# Nanobody variants against a PPC domain-containing protein

The site on this PPC domain-containing protein from the Terrabacteria group mixes small nonpolar residues with acidic and basic side chains, spread over a helix and its surroundings. A binder has to cover the nonpolar surface while accommodating charges that are costly to take out of water.

Target sequence: MRVSTTSAGKVVLVRFDPDEDLLVGLRGAVEAAGLRQAAIVSGVGSLRRFRAHVVGKPELPTVDKFFQGEGPYDILAVTGLVIASRVHAHITVANTERTLGGHLEEGCRVLTFAVVTLLELPEAEIAGWDSVGPLR

Starting nanobody: EVQLVESGGGLVQPGRSLTLSCAASGFISDDYYMGWYRQAPGKQRELVAAIVGNIIIYADSVKGRFTISRDNAKNSIYLQMNSLRPEDTALYYCARGEYDEDGGLKKVWGQGTQVTVSS

A model of the two together, with the target as the first chain:
Amino acid sequence: MRVSTTSAGKVVLVRFDPDEDLLVGLRGAVEAAGLRQAAIVSGVGSLRRFRAHVVGKPELPTVDKFFQGEGPYDILAVTGLVIASRVHAHITVANTERTLGGHLEEGCRVLTFAVVTLLELPEAEIAGWDSVGPLR
Amino acid sequence: EVQLVESGGGLVQPGRSLTLSCAASGFISDDYYMGWYRQAPGKQRELVAAIVGNIIIYADSVKGRFTISRDNAKNSIYLQMNSLRPEDTALYYCARGEYDEDGGLKKVWGQGTQVTVSS
Repeated sequence: MRVSTTSAGKVVLVRFDPDEDLLVGLRGAVEAAGLRQAAIVSGVGSLRRFRAHVVGKPELPTVDKFFQGEGPYDILAVTGLVIASRVHAHITVANTERTLGGHLEEGCRVLTFAVVTLLELPEAEIAGWDSVGPLR
Repeated sequence: EVQLVESGGGLVQPGRSLTLSCAASGFISDDYYMGWYRQAPGKQRELVAAIVGNIIIYADSVKGRFTISRDNAKNSIYLQMNSLRPEDTALYYCARGEYDEDGGLKKVWGQGTQVTVSS
């Protein structure tokens, strides 16, 4: 296990219009705000289309299983990290039939609006923390 | 490797307008990140405006004054700069970006075009 301690930097709020792609927009916002390390701490809104992946087996090496859905979804959570300016986010959504979640992929199109909140971690030493296996 | 060529810079008075152009030697389809950046003397390069897919992003300092647009048929992007101020004086760069599998943005830069706003 490895621990890194840092102070918080600025808060970045990202507001999405209808039909915008959630992951594409988050990547753009990271670039515009000059974020290198950050926490993705919340997301609310709705989607007309959802796409994600999850781990496909309980052993290493694992595989990614991609899935998608058409129709309305409420966004219950967007959480994750920005590491070396790369977005690594998970999303949870629900509608009247199901609750779904996974690793955020391109293909999540906003229905009404979305707002995602990021907290900058300017001194965090977390390079490679989202890599598979032991840290090198 | 795609090459990017900026043009349209020059010396203008405050309150006037300029249009910058960036021509790419390769495709700049909706899938590519395309951006205008600027660097004033002694400052770091900063984003001015970007377009990727249907998303357009402006720096707060230029919002409402500058407009980015894309013409995929001409492999070009443009920056319409209105109500120019002396603080807009900088070398303006065009960039094309591609996201790698890990989500890192790899940019290719143009040579830049100088914009000077002075009375």

All structures and outcomes here are computed, and none has been checked by experiment. Residues are numbered sequentially along each chain, without an antibody numbering scheme.

Mutant 1. Y99F removes the hydroxyl from a CDR3 tyrosine that lies against target R27. Predicted affinity is essentially unchanged, and the starting sequence remains the working design. Phenylalanine keeps the contact, so the hydroxyl appears dispensable.

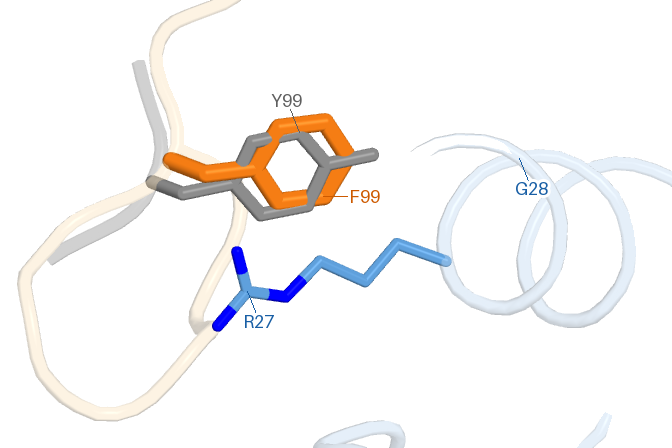
Y99F beside target R27 and G28, with the old side chain gray, the new one orange and target residues blue. Dashes in these pictures mark polar contacts in a single prediction; the description keeps to bonds found in a majority of the models.

Mutant 2. Y99S replaces the same ring on target R27 with a small polar group. The mutant ranks lower. Serine has no steady partner, and among other rearrangements binder Y37 loses its hydrogen bond to target E31. A side chain this short probably cannot cover the arginine.

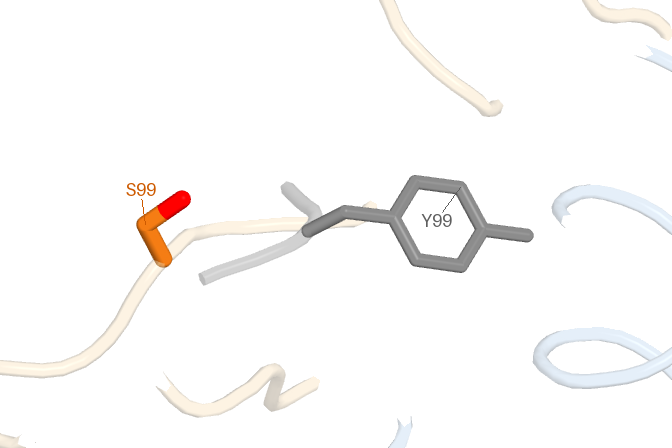
Y99S, with the old binder laid onto the new pose and no target residue near enough to draw.

Mutant 3. Y99R puts a long, positive side chain where the tyrosine meets target R27. Predicted affinity falls. The pose shifts, and the new arginine forms a salt bridge with target E106 but also lies against R27. Repulsion between the like charges may outweigh the bridge.

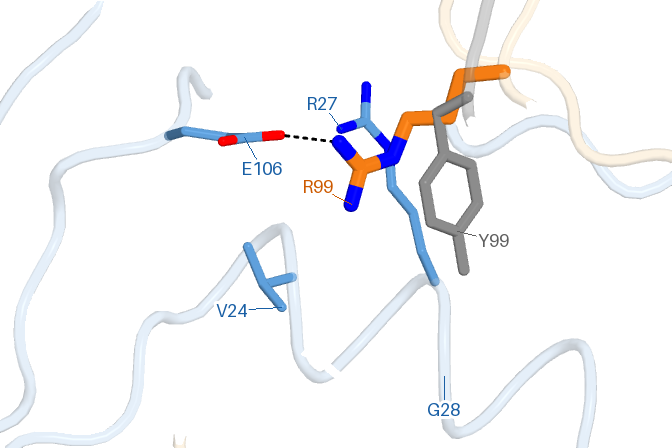
Y99R with target V24, R27, G28 and E106.

Mutant 4. G53D adds a carboxylate at a CDR2 glycine that has no steady target contact. The modelled interface improves greatly, and the change enters the working design. D53 forms a salt bridge with target R109, and this added charge pair is the likely source of the gain.

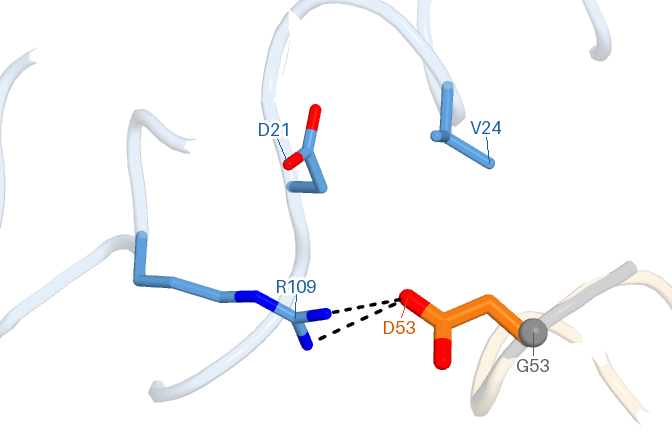
G53D with target D21, V24 and R109.

Mutant 5. Y99F, now alongside D53, again takes the hydroxyl off the ring touching target R27. The predicted effect is neutral, and tyrosine stays. The contact persists, which again suggests that the ring is the useful part.

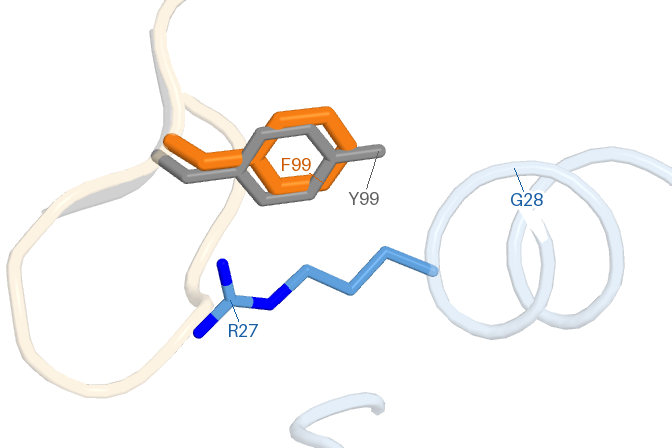
Y99F with target R27 and G28.

Mutant 6. I55L moves the branch point of a CDR2 side chain that rests on target E20 and V24. This is a poorer predicted binder. Leucine keeps both partners and also reaches target G25, so lost contacts do not explain the result. Isoleucine's shape may simply fit better.

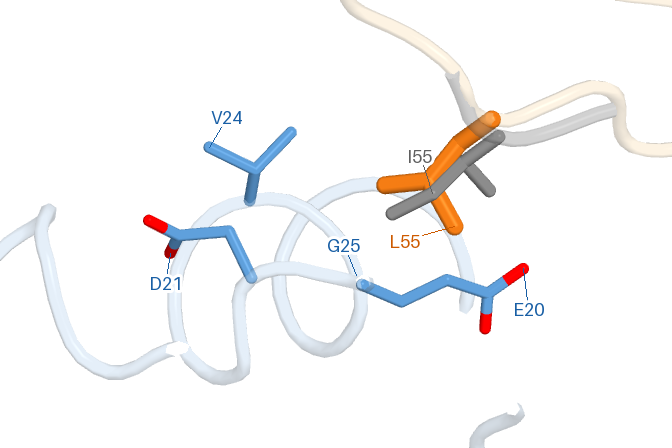
I55L with target E20, D21, V24 and G25.

Mutant 7. Y33E exchanges a CDR1 ring lying against target E31 for an acid. Predicted affinity falls sharply. The binder can no longer be placed with confidence, so its contacts are unknown, but repulsion between the two glutamates is a plausible cause.

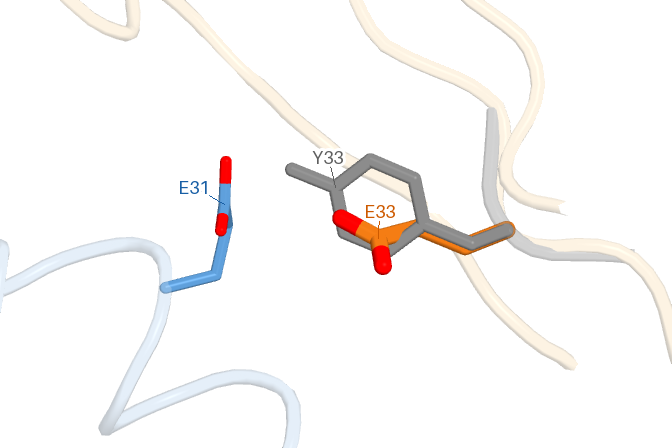
Y33E laid onto the earlier design's pose, with target E31.

Mutant 8. Y99Q and K107R alter two CDR3 residues, the ring on target R27 and a lysine salt-bridged to target E31. The pair ranks far lower. Q99 has no steady contact, while R107 keeps the bridge and adds a hydrogen bond to the E31 backbone. Losing the ring is a likely cost, although the two effects cannot be separated.

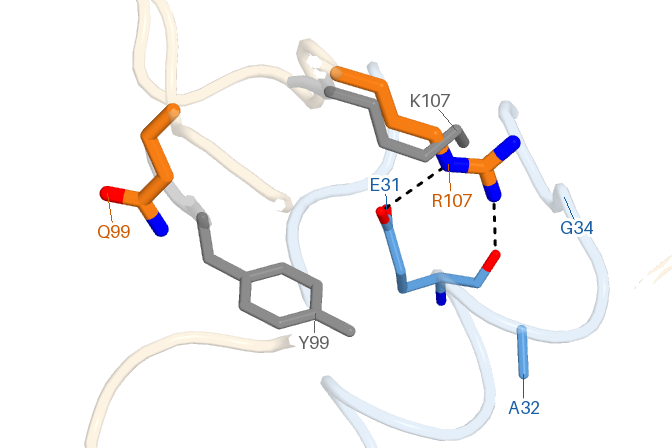
K107R and Y99Q, with the old binder laid onto the new pose and target E31, A32 and G34 drawn.

Mutant 9. I55L, at the contact with target E20 and V24, is combined with D102W, at a CDR3 residue whose backbone hydrogen-bonds to target R86. The modelled interface deteriorates greatly. L55 again adds target G25, and W102 keeps the backbone bond. The loss exceeds that of I55L alone, suggesting a further cost from D102W that the contacts do not explain.

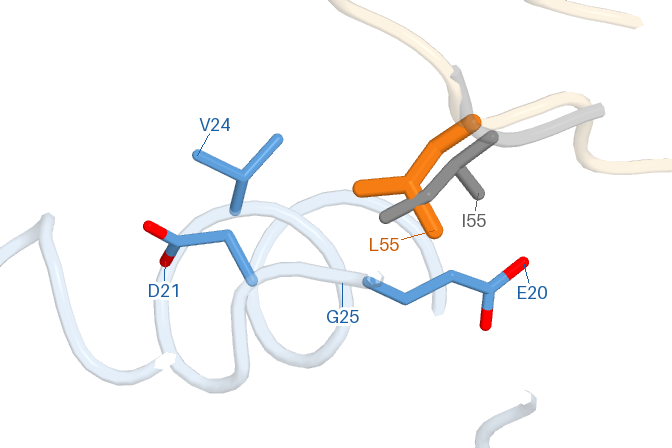
I55L with target E20, D21, V24 and G25.

Mutant 10. N54K replaces a CDR2 asparagine that hydrogen-bonds to the backbone of target D19. The predicted effect is negative. Lysine lies against D19 and forms a salt bridge with it, but the backbone bond is gone. A flexible charge pair may be worth less here than a short, well-placed amide.

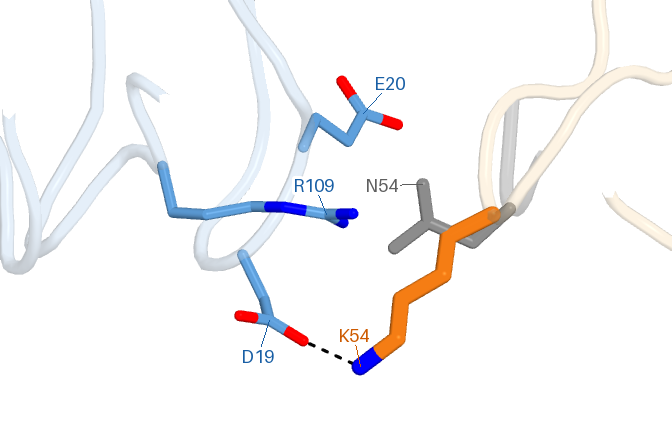
N54K with target D19, E20 and R109.

Mutant 11. Y33F removes the hydroxyl from the CDR1 ring on target E31. Predicted affinity rises, and F33 joins D53 in the working design. The ring keeps the same partner, so the contacts offer no clear reason. The hydroxyl may have been partly shielded from water without a compensating hydrogen bond.

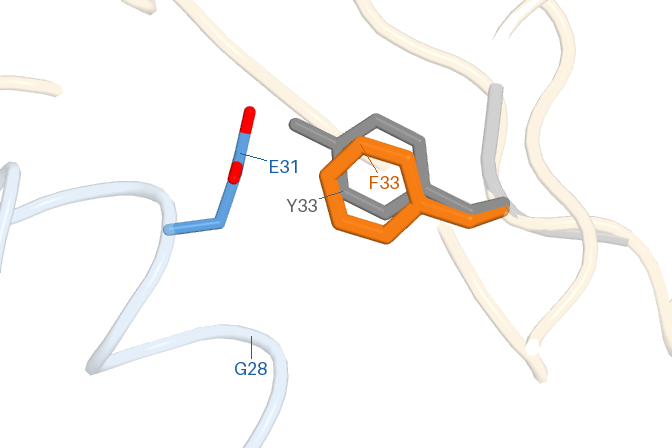
Y33F with target G28 and E31.

Mutant 12. G103A adds a methyl group to a CDR3 glycine that grazes target R27 and R86. The mutant ranks about level with the working design and is not kept. Alanine only brushes R86, while binder Y99 gains a hydrogen bond to the backbone of target V87. This peripheral position seems to tolerate the small addition.

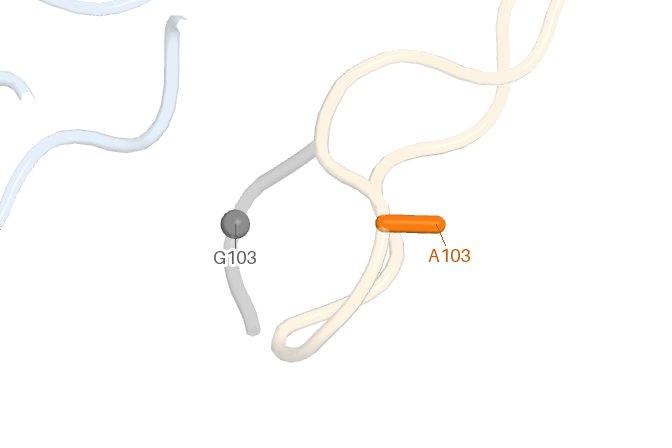
G103A, with the old binder laid onto the new pose and no target residue within drawing range.

Mutant 13. D102K reverses a charge in marginal contact with target R86, and K107Y replaces the lysine paired with target E31. The result is a much poorer predicted binder. K102 stays marginal, and Y107 offers E31 a hydrogen bond in place of the salt bridge. The lost charge pair is a likely cause, though the reversal may contribute.

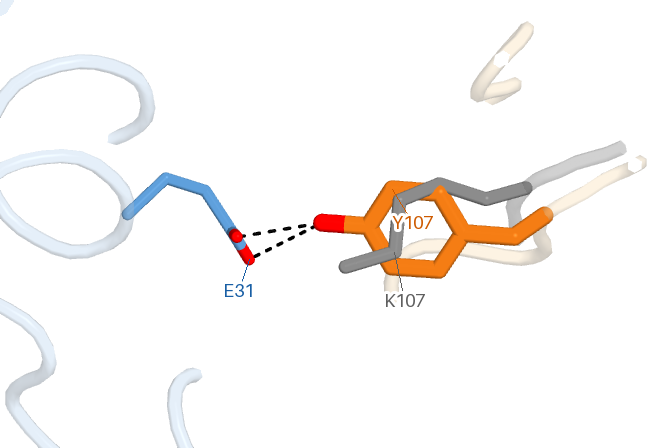
K107Y with target E31.

Mutant 14. E98R reverses a CDR3 charge with no steady target contact, and Y99W enlarges the ring on target R27. The modelled interface improves, and both changes are carried forward. R98 also lacks a steady partner, W99 stays on R27, and binder N54 picks up contact with target E20. Broader cover of the arginine or a more favorable overall charge could be responsible, and neither change is tested alone.

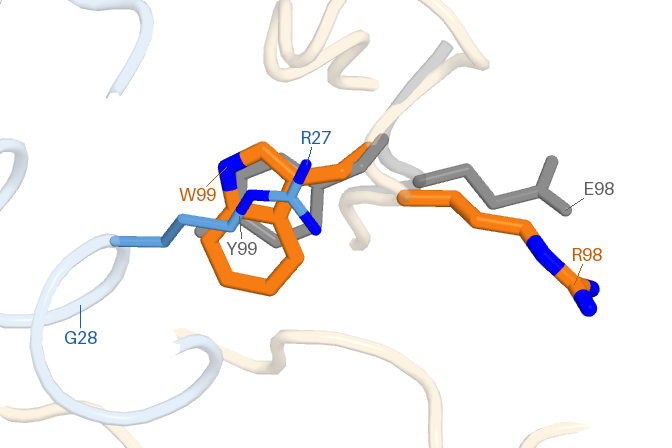
Y99W and E98R with target R27 and G28.

Mutant 15. G103A alters the glycine that skims target R27, S85 and R86, while K107H replaces the lysine bridging to target E31. Predicted affinity falls. A103 retains only a light touch on R86, and H107 hydrogen-bonds to E31. Since G103A was neutral in an earlier working design, the likelier cost is trading lysine for a mostly uncharged histidine.

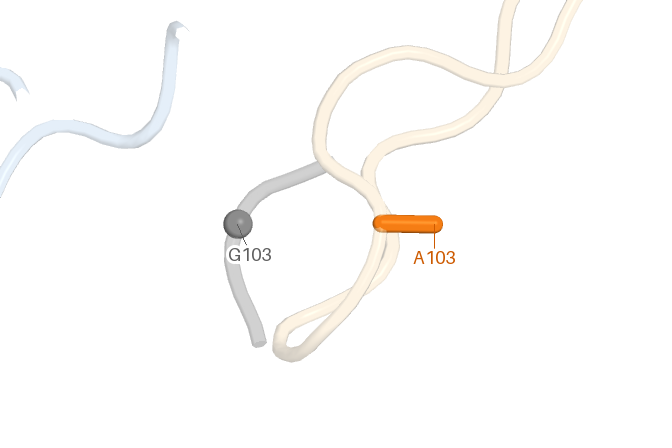
G103A, with the old binder laid onto the new pose and no target residue close enough to show.

Mutant 16. W99A cuts the ring on target R27 down to a methyl group. The mutant ranks lower. Alanine makes only glancing contact with target R27 and E106, while the backbone of binder D102 and G103 gains hydrogen bonds to target R86 and V87. These apparently do not make up for the missing aromatic surface.

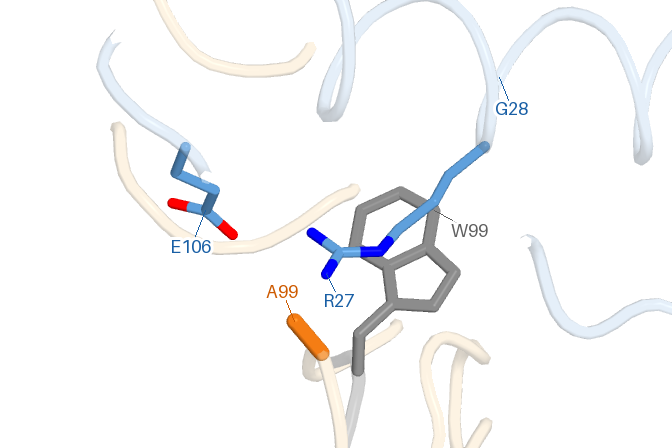
W99A with target R27, G28 and E106.

Mutant 17. I57S places a small polar residue where a CDR2 isoleucine covers target G28. The predicted effect is strongly negative. Serine scarcely reaches target G28, A29 and A32, and binder N54 loses a hydrogen bond to target D19 and its contact with E20. Glycine leaves the helix surface open, and filling that space probably takes a bulky nonpolar side chain.

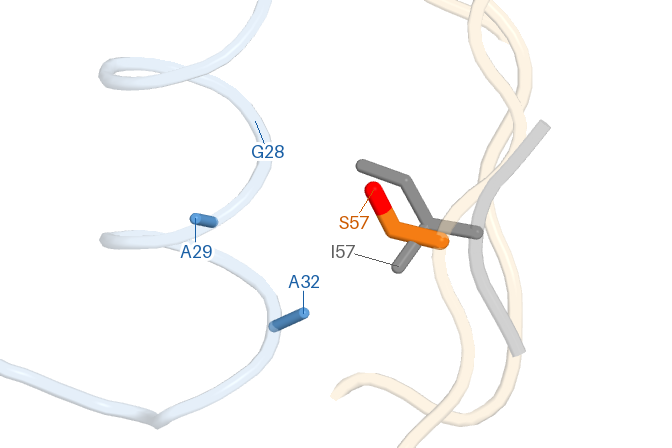
I57S with target G28, A29 and A32.

Mutant 18. I55N swaps the isoleucine on target E20 and V24 for an amide of similar size. Predicted affinity falls steeply. N55 touches only E20, the salt bridge from binder D53 to target R109 disappears, and binder N54 loses both hydrogen bonds to target D19. The nonpolar contact with V24 may help hold CDR2 in position for those polar bonds.

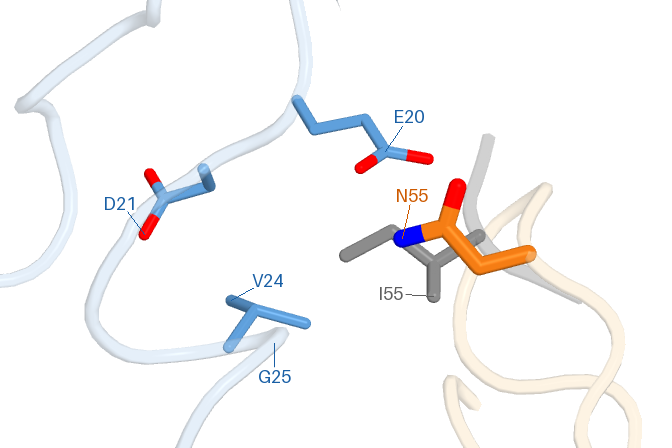
I55N with target E20, D21, V24 and G25.

The best design overall is mutant 14, which carries Y33F, G53D, E98R and Y99W. It is a far better predicted binder than the start, and its interface is modelled with confidence.

Final nanobody: EVQLVESGGGLVQPGRSLTLSCAASGFISDDYFMGWYRQAPGKQRELVAAIVDNIIIYADSVKGRFTISRDNAKNSIYLQMNSLRPEDTALYYCARGRWDEDGGLKKVWGQGTQVTVSS

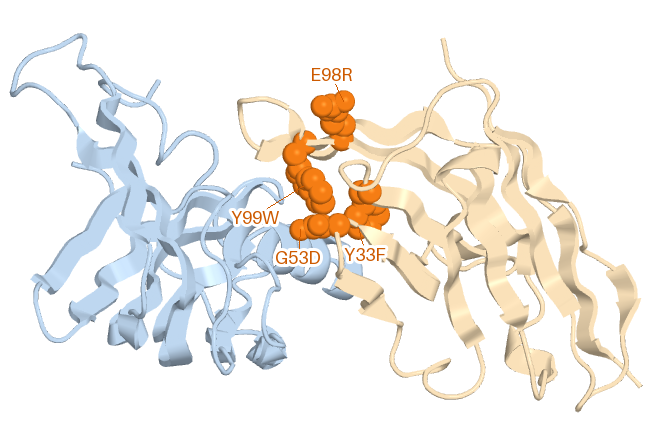
The final complex, with the target pale blue, the binder pale orange and side chains that differ from the start as orange spheres.

Against this target, the predictions favor nonpolar cover of the helix, bordered by well-placed polar contacts. Binder V52 and I55 cover target V24, I57 covers target G28, and framework L47 meets target A32, although V52 and L47 are never varied. Isoleucine is preferred at 55 and 57 among the residues tried. Beside them, the favored polar residues are aspartate at 53, facing target R109, and asparagine at 54, hydrogen-bonding to target D19.

Target R27 is best served by an aromatic ring at binder position 99. Around target E31, the predictions favor phenylalanine at 33 and, on the evidence of paired changes, lysine at 107, with binder Y37 and L105 completing the contact. They disfavor an acid at 33, lysine at 54, leucine or asparagine at 55, serine at 57, and small or positive side chains at 99. An added salt bridge is no guarantee of higher predicted affinity: it accompanies a gain at the previously unused position 53, but a loss where it displaces a backbone hydrogen bond or brings like charges together.